# Design review: a nanobody against an Aquibacillus thioredoxin family protein

Target, a thioredoxin family protein from Aquibacillus: MREINVTQFEQVANQSLVFIFVHTPFCGTCKLARKMLETLEEVNDNYHFLTLNGAIAPTLLQQLKIKSVPCLLIIANGQVEQKIYSFESVTNIYHHLQSFTR

Starting nanobody: QVQLVESGGGSVQAGGSLRLSCAASGSTLSTYAIGWFRQAPGKEREGVAALNGGVGLAYYADSVKGRFTVSLDNAKNTVYLQMNSLKPEDTALYYCAAVDLLSLKFDSADDYDYWGQGTQVTVSA

Folding the sequences together gives this model.
């Protein structure tokens, strides 16, 4: 998964569909969530996740009203469609994402 | 180009407090992420806390949340780690580390470029 800065976030957010995983340093639940997203990328070529380190983007996280990390942002046509805070399993995440990819 | 020197380690009984210092020279810390790491004998070096030196926001490992606090004194170019309610499990060699914020990553020891020599903290039961 590719780490992006705030400028790159602004560029990719205008795409028709983008998935951005928000994390912070030393977040244990973020490490688990990251591994689940990596697994989903490996088993399904239709999913590609970008990552954003909240420690370098505090103002952006505030503007997006991100309540906690880990958070998966689903952005479609420049709008945040969903914020996912629960990372129970790869299957659970996949069910959340299916409606955006077909 | 930043040099880091830790101090303030020592021995304390469980429930006690210590304050570690990380004095920086060669560059100001305002463009760096500053991390505290620790290594117990026979274990991997683990992240304890990180600070964005530019905005002063700190992030903590779950094992130390609510007990440890990181702060920055810009005038002294020094980062502090206040350790309260110490447990025997906190016994380790503590390191201060730094990396340029432009690297975007400061989640693990491998992300950090500049290291101090370490200061020993020993917590007895």
């Amino acid at each position: 998964m590719r780490e992006i800065n705030v400028t790159q976030f602004e560029q990719v957010a205008n795409q028709s569909l983008v998935f951005i995983f928000v994390h912070t340093p030393f977040c244990g639940t973020c490490k688990l969530a990251r591994k689940m997203l990596e697994t989903l990328e490996e088993v399904n070529d239709n999913y590609h996740f970008l990552t954003l380190n909240g420690a370098i983007a505090p103002t952006l996280l505030q503007q997006l009203k991100i309540k906690s990390v880990p958070c998966l942002l689903i952005i479609a046509n420049g709008q945040v469609e969903q914020k996912i805070y629960s990372f129970e399993s790869v299957t659970n995440i996949y069910h959340h994402l299916q409606s955006f990819t077909r | 180009q930043v040099q880091l020197v830790e101090s303030g380690g020592g021995s304390v009984q469980a429930g006690g407090s210590l304050r570690l210092s990380c004095a920086a020279s060669g560059s100001t810390l305002s463009t760096y992420a500053i991390g505290w790491f620790r290594q117990a004998p026979g274990k991997e070096r683990e992240g304890v806390a990180a600070l964005n030196g530019g905005v002063g926001l700190a992030y903590y490992a779950d094992s130390v949340k609510g007990r440890f606090t990181v702060s920055l004194d810009n005038a002294k170019n020094t980062v502090y780690l206040q350790m309260n309610s110490l447990k025997p499990e906190d016994t380790a060699l503590y390191y201060c580390a730094a990396v340029d914020l432009l690297s975007l990553k400061f989640d693990s020891a491998d992300d950090y470029d500049y290291w101090g020599q370490g200061t020993q903290v020993t917590v007895s039961a």

The site combines the target's loop residues Glu3 to Asn5 and Thr24 to Phe26, strand residues His23 and Asn53, and helical residues Gln8, Gly54 to Ile56 and Pro58. Numbering is sequential along each chain, with no antibody scheme.

At the start, the binder's CDR2 lies against target Thr24 to Phe26, Ala55 and Pro58, with framework Phe37 also touching Phe26. CDR3 covers target Glu3, Asn5, Pro25, Asn53, Ala55 and Ile56. However plausible, all structures and binding effects here are computed, not measured.

## Trial 1: Leu57 to Tyr, Asp107 to Glu

In terms of predicted binding, this pair is a step backward from the starting design. In CDR2, Tyr57 touches target Pro58 as leucine did. In CDR3, Asp107 only grazes the target, whereas the longer Glu107 rests on Pro25 and Phe26, hydrogen bonds to the Phe26 backbone and forms a salt bridge with Lys31. Binder Phe37 loses Phe26, but the contacts do not clearly explain the decline.

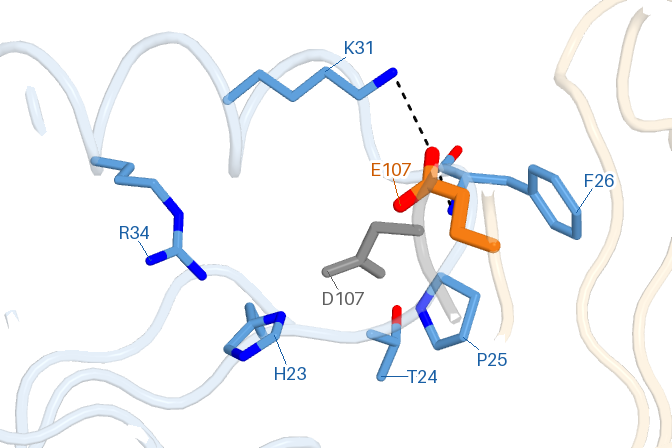
Asp107 to Glu, with the old side chain gray, the new one orange and target residues, including Pro25, Phe26 and Lys31, blue. Only one of the repeated predictions is pictured each time, with dashes for its possible hydrogen bonds; some don't hold up in repeat predictions, and the text doesn't count them.

## Trial 2: Val55 to Leu, Leu104 to Arg

These mutations seem to hurt modelled binding. Leu55 in CDR2 settles against target Pro58, which valine hardly reached. Arg104 in CDR3 keeps leucine's contacts with target Glu3, Asn5, Asn53 and Ile56 and adds Ile4. Target Arg34 now pairs with binder Asp107 but also lies near binder Lys105, and that repulsion may offset the gains.

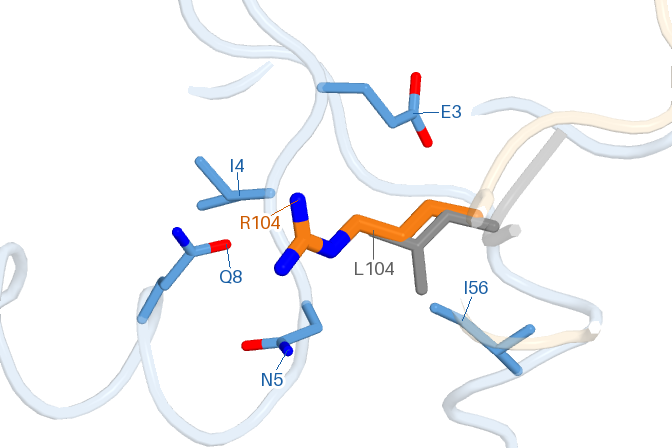
Leu104 to Arg beside target Glu3, Ile4, Asn5 and Ile56.

## Trial 3: Lys105 to Ser, Phe106 to Arg

The prediction flags a possible large affinity loss for this CDR3 pair. Lys105 had rested on target Glu3, and Phe106 on Pro25, Ala55 and Ile56. The variant cannot be placed reliably. A charge on that nonpolar patch is a plausible cause, though neither mutation is tested alone.

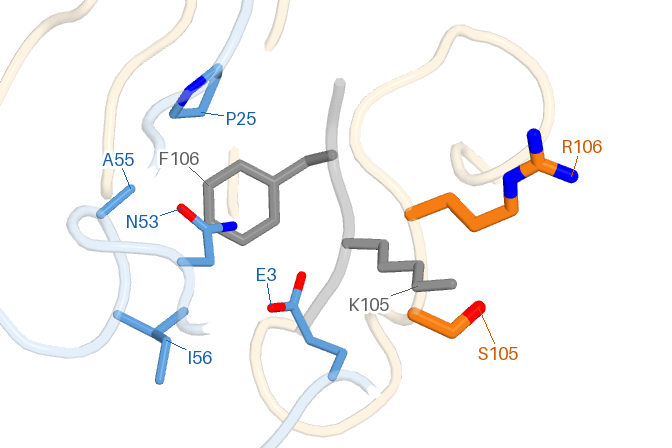
Lys105 to Ser and Phe106 to Arg, laid onto the earlier pose near target Glu3, Pro25, Ala55 and Ile56.

## Trial 4: Asn52 to Asp, Ser108 to Asp

The two aspartates give a far worse predicted binder. Asn52 in CDR2 hydrogen bonds to the backbone of target Ala55, while Asp52 only skims Ala55 and Ile56. Binder position 108, previously without a steady partner, gains a salt bridge to target Lys31. The lost hydrogen bond may matter more.

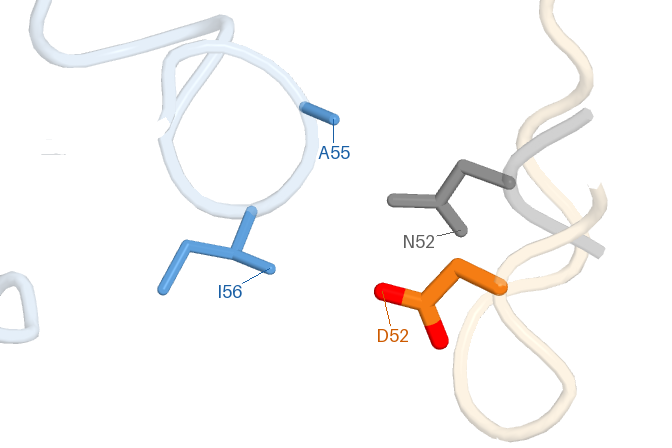
Asn52 to Asp beside target Ala55 and Ile56.

## Trial 5: Leu102 to Ser, Leu104 to Gly

In silico, replacing these CDR3 leucines should lower affinity sharply, and no dependable pose emerges. Leu102 had no lasting contact, but Leu104 covered target Glu3, Asn5 and Ile56. Glycine removes that side chain and may loosen the loop, making it the likelier cause.

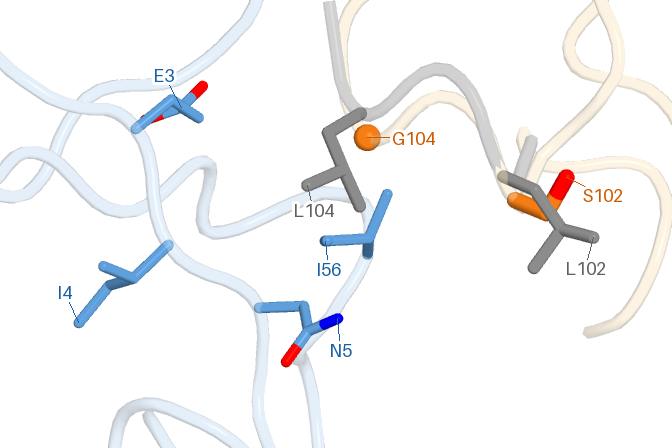
Leu102 to Ser and Leu104 to Gly, with target Glu3, Ile4, Asn5 and Ile56.

## Trial 6: Thr31 to Arg, Asp107 to Asn

Relative to the working design, still the starting sequence, this pair makes a poorer predicted binder. Position 31 in CDR1 stays off the target. Asn107 gains a hydrogen bond to target His23, while binder Lys105 leaves target Glu3, possibly an unfavorable trade.

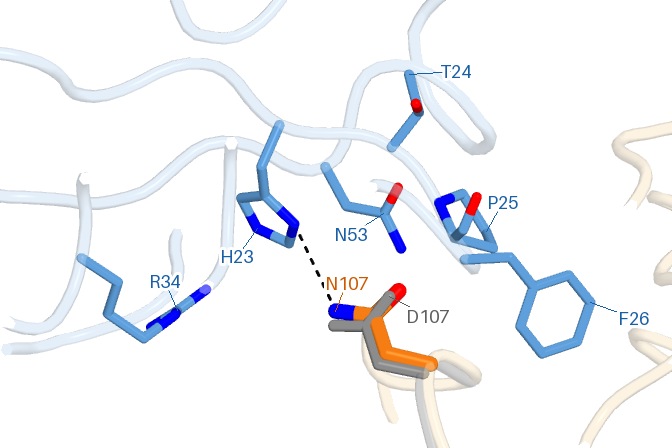
Asp107 to Asn near target His23, Pro25, Phe26 and Asn53.

## Trial 7: Leu104 to Thr, Phe106 to Ile

For predicted binding, this pair improves on the working design, and both mutations are carried forward. Thr104 lies along target Glu3, Ile4 and Asn5, giving up Ile56 and a backbone hydrogen bond to Asn53. Ile106 keeps phenylalanine's nonpolar partners.

Elsewhere, binder Leu101 reaches target Ile56, and target Phe26 exchanges binder Phe37 and Ala50 for Tyr59 and Ala61. The smaller, branched side chains may let the interface settle differently, but neither earns the credit alone.

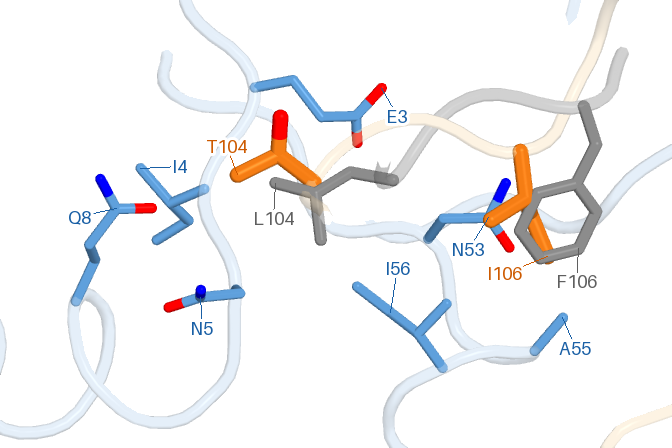
Leu104 to Thr and Phe106 to Ile, with target Glu3 to Asn5, Ala55 and Ile56.

## Trial 8: Asp107 to Phe

This mutation appears to hurt modelled binding badly, leaving the pose uncertain. In the working design, Asp107 now hydrogen bonds to target Asn53, despite the like charge of nearby Glu3. Phenylalanine removes the repulsion, but it cannot make that bond and may be too bulky.

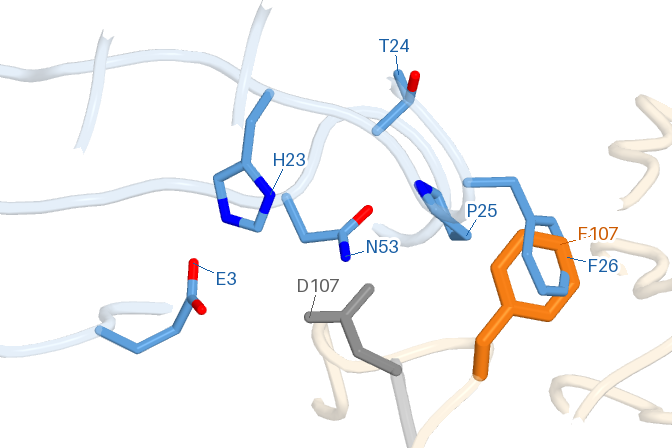
Asp107 to Phe, laid onto the earlier pose near target Glu3, Pro25 and Asn53.

## Trial 9: Ala50 to Ile, Thr104 to His

The prediction flags a possible affinity gain, and both mutations enter the working design. Ala50 in CDR2 touched only target Pro25, while the larger Ile50 spans Pro25 and Phe26, two rings suited to a hydrophobic partner. His104 keeps threonine's contacts and adds a hydrogen bond to target Gln8. Binder Asp107 replaces Ile106 against Pro25. This trial alone cannot divide the credit.

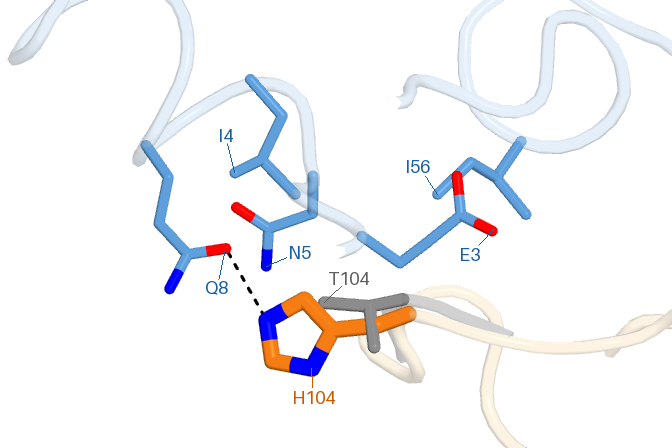
Thr104 to His beside target Glu3, Ile4, Asn5 and Gln8.

## Trial 10: Ile50 to Ala, His104 to Gly

Trimming both side chains gives a worse predicted binder. Ala50 loses target Phe26, and Gly104 retains only a faint touch where histidine covered Glu3 to Asn5 and Gln8. Binder Ile106 also shifts from target Ala55 to Pro25. Reduced packing at either position could be responsible.

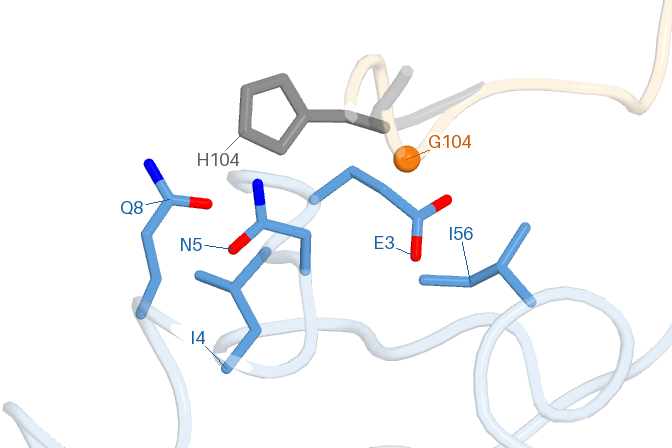
His104 to Gly beside target Glu3, Ile4, Asn5 and Gln8.

## Trial 11: Ile50 to Glu

In silico, this mutation should greatly lower affinity. Isoleucine sat against target Pro25 and Phe26, and the variant finds no convincing placement. Those rings probably offer a carboxylate nothing to compensate for the water it would shed.

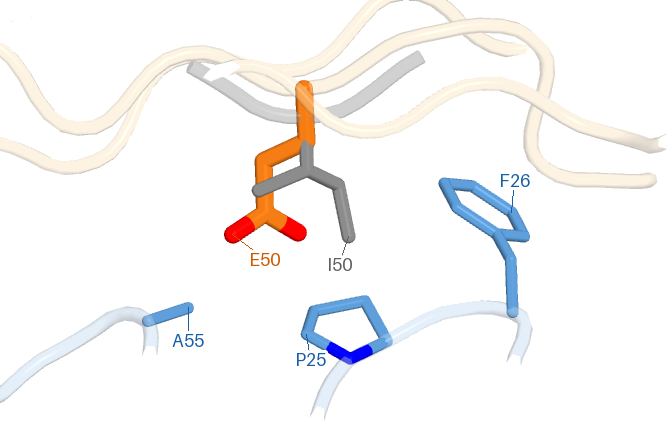
Ile50 to Glu, laid onto the earlier pose near target Pro25, Phe26 and Ala55.

## Trial 12: Asn52 to Asp

Relative to the working design, Asp52 alone makes a far poorer predicted binder, with no trustworthy pose. Asparagine's amide can donate a hydrogen bond to the backbone of target Ala55. Aspartate is similar in size but charged and lacks that donor, which may also explain trial 4.

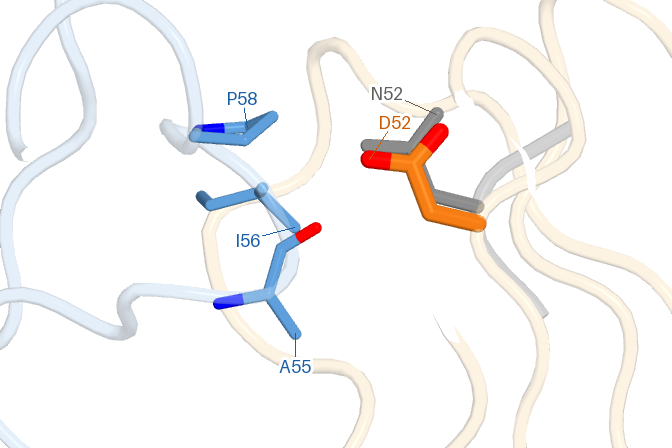
Asn52 to Asp near target Ala55, Ile56 and Pro58.

## Trial 13: Asn52 to Tyr, Asp107 to Val

In terms of predicted binding, this pair is a long step backward. It replaces the side chains that hydrogen bond to target Ala55 and Asn53, and the complex is left unresolved. Either loss, or tyrosine's bulk, could account for the result.

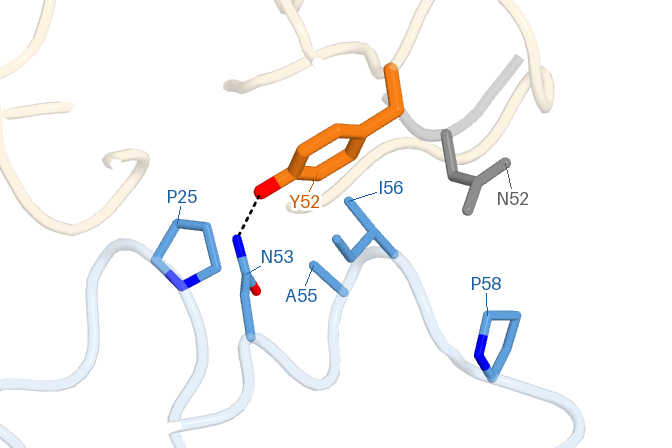
Asn52 to Tyr near target Asn53, Ala55, Ile56 and Pro58.

## Trial 14: Asn52 to Arg

Arginine here seems to hurt modelled binding severely, and the pose is again unreliable. It can donate hydrogen bonds, but is probably too long to reproduce asparagine's bond to target Ala55, and it brings charge to a largely nonpolar surface.

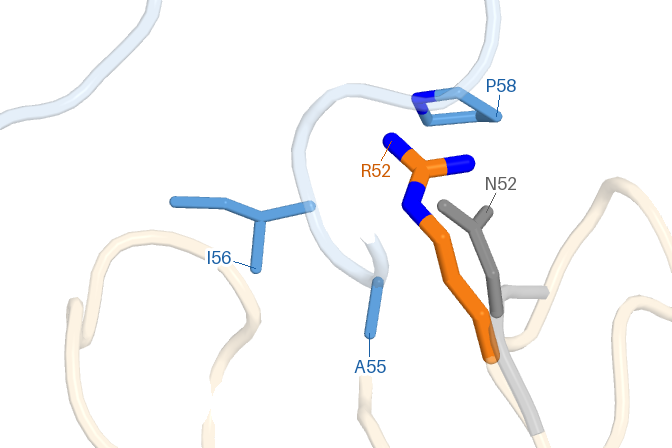
Asn52 to Arg near target Ala55, Ile56 and Pro58.

## Trial 15: His104 to Thr

The prediction flags a possible affinity gain for this reversal, which is carried forward. Thr104 keeps target Glu3, Ile4 and Asn5 but loses the hydrogen bond to Gln8, so the contacts do not explain the improvement. The design now differs from that of trial 7 only by Ile50, which points to isoleucine as the source of the gain in trial 9.

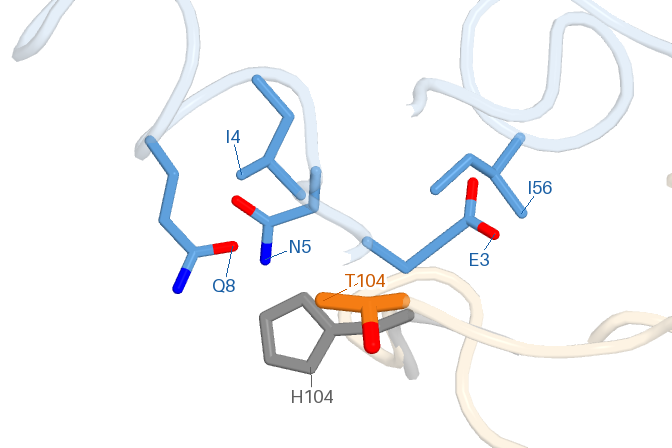
His104 to Thr beside target Glu3, Ile4, Asn5 and Gln8.

## Trial 16: Leu102 to Lys

Lysine brings essentially no change in predicted binding, and leucine stays. Both hydrogen bond to target Asn5 through their own backbone, which probably explains why the side chain matters little.

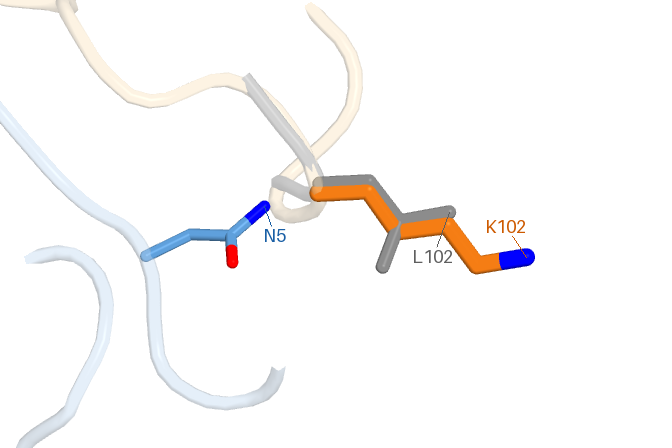
Leu102 to Lys beside target Asn5.

## Final design: Ala50 to Ile, Leu104 to Thr, Phe106 to Ile

The best design comes from trial 15. It is predicted to bind far better than the start, and its interface is modelled with confidence.

Final sequence: QVQLVESGGGSVQAGGSLRLSCAASGSTLSTYAIGWFRQAPGKEREGVAILNGGVGLAYYADSVKGRFTVSLDNAKNTVYLQMNSLKPEDTALYYCAAVDLLSTKIDSADDYDYWGQGTQVTVSA

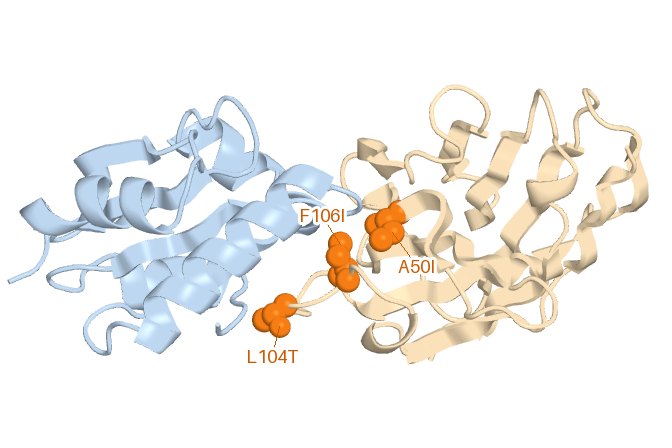
The final complex, target pale blue and binder pale orange, with the mutated Ile50, Thr104 and Ile106 side chains as orange spheres.

## What this target wants

The predictions favor hydrophobic cover for target Pro25 and Phe26, supplied by binder Ile50 and Tyr59, with Ala61 also on Phe26. Binder Ile106 covers target Ala55 and Ile56, Leu101 adds to Ile56, and Val55 meets Pro58. Along target Glu3 to Asn5, compact Thr104 is preferred to histidine, with binder Lys105 resting on Glu3.

They also favor two short polar binder side chains: Asn52 for the Ala55 backbone and Asp107 for Asn53. Every variant that replaces either fares worse, although several carry a second mutation. Binder position 102 works through its backbone and tolerates lysine.

The modelled results argue against charge at binder positions 50 and 52 and against phenylalanine at 107. Glycine at 104 and arginine at 106 also look unfavorable, on evidence from paired mutations only. An added salt bridge or hydrogen bond is not enough reason to keep a mutation, since several variants gain one and are still predicted to bind less well.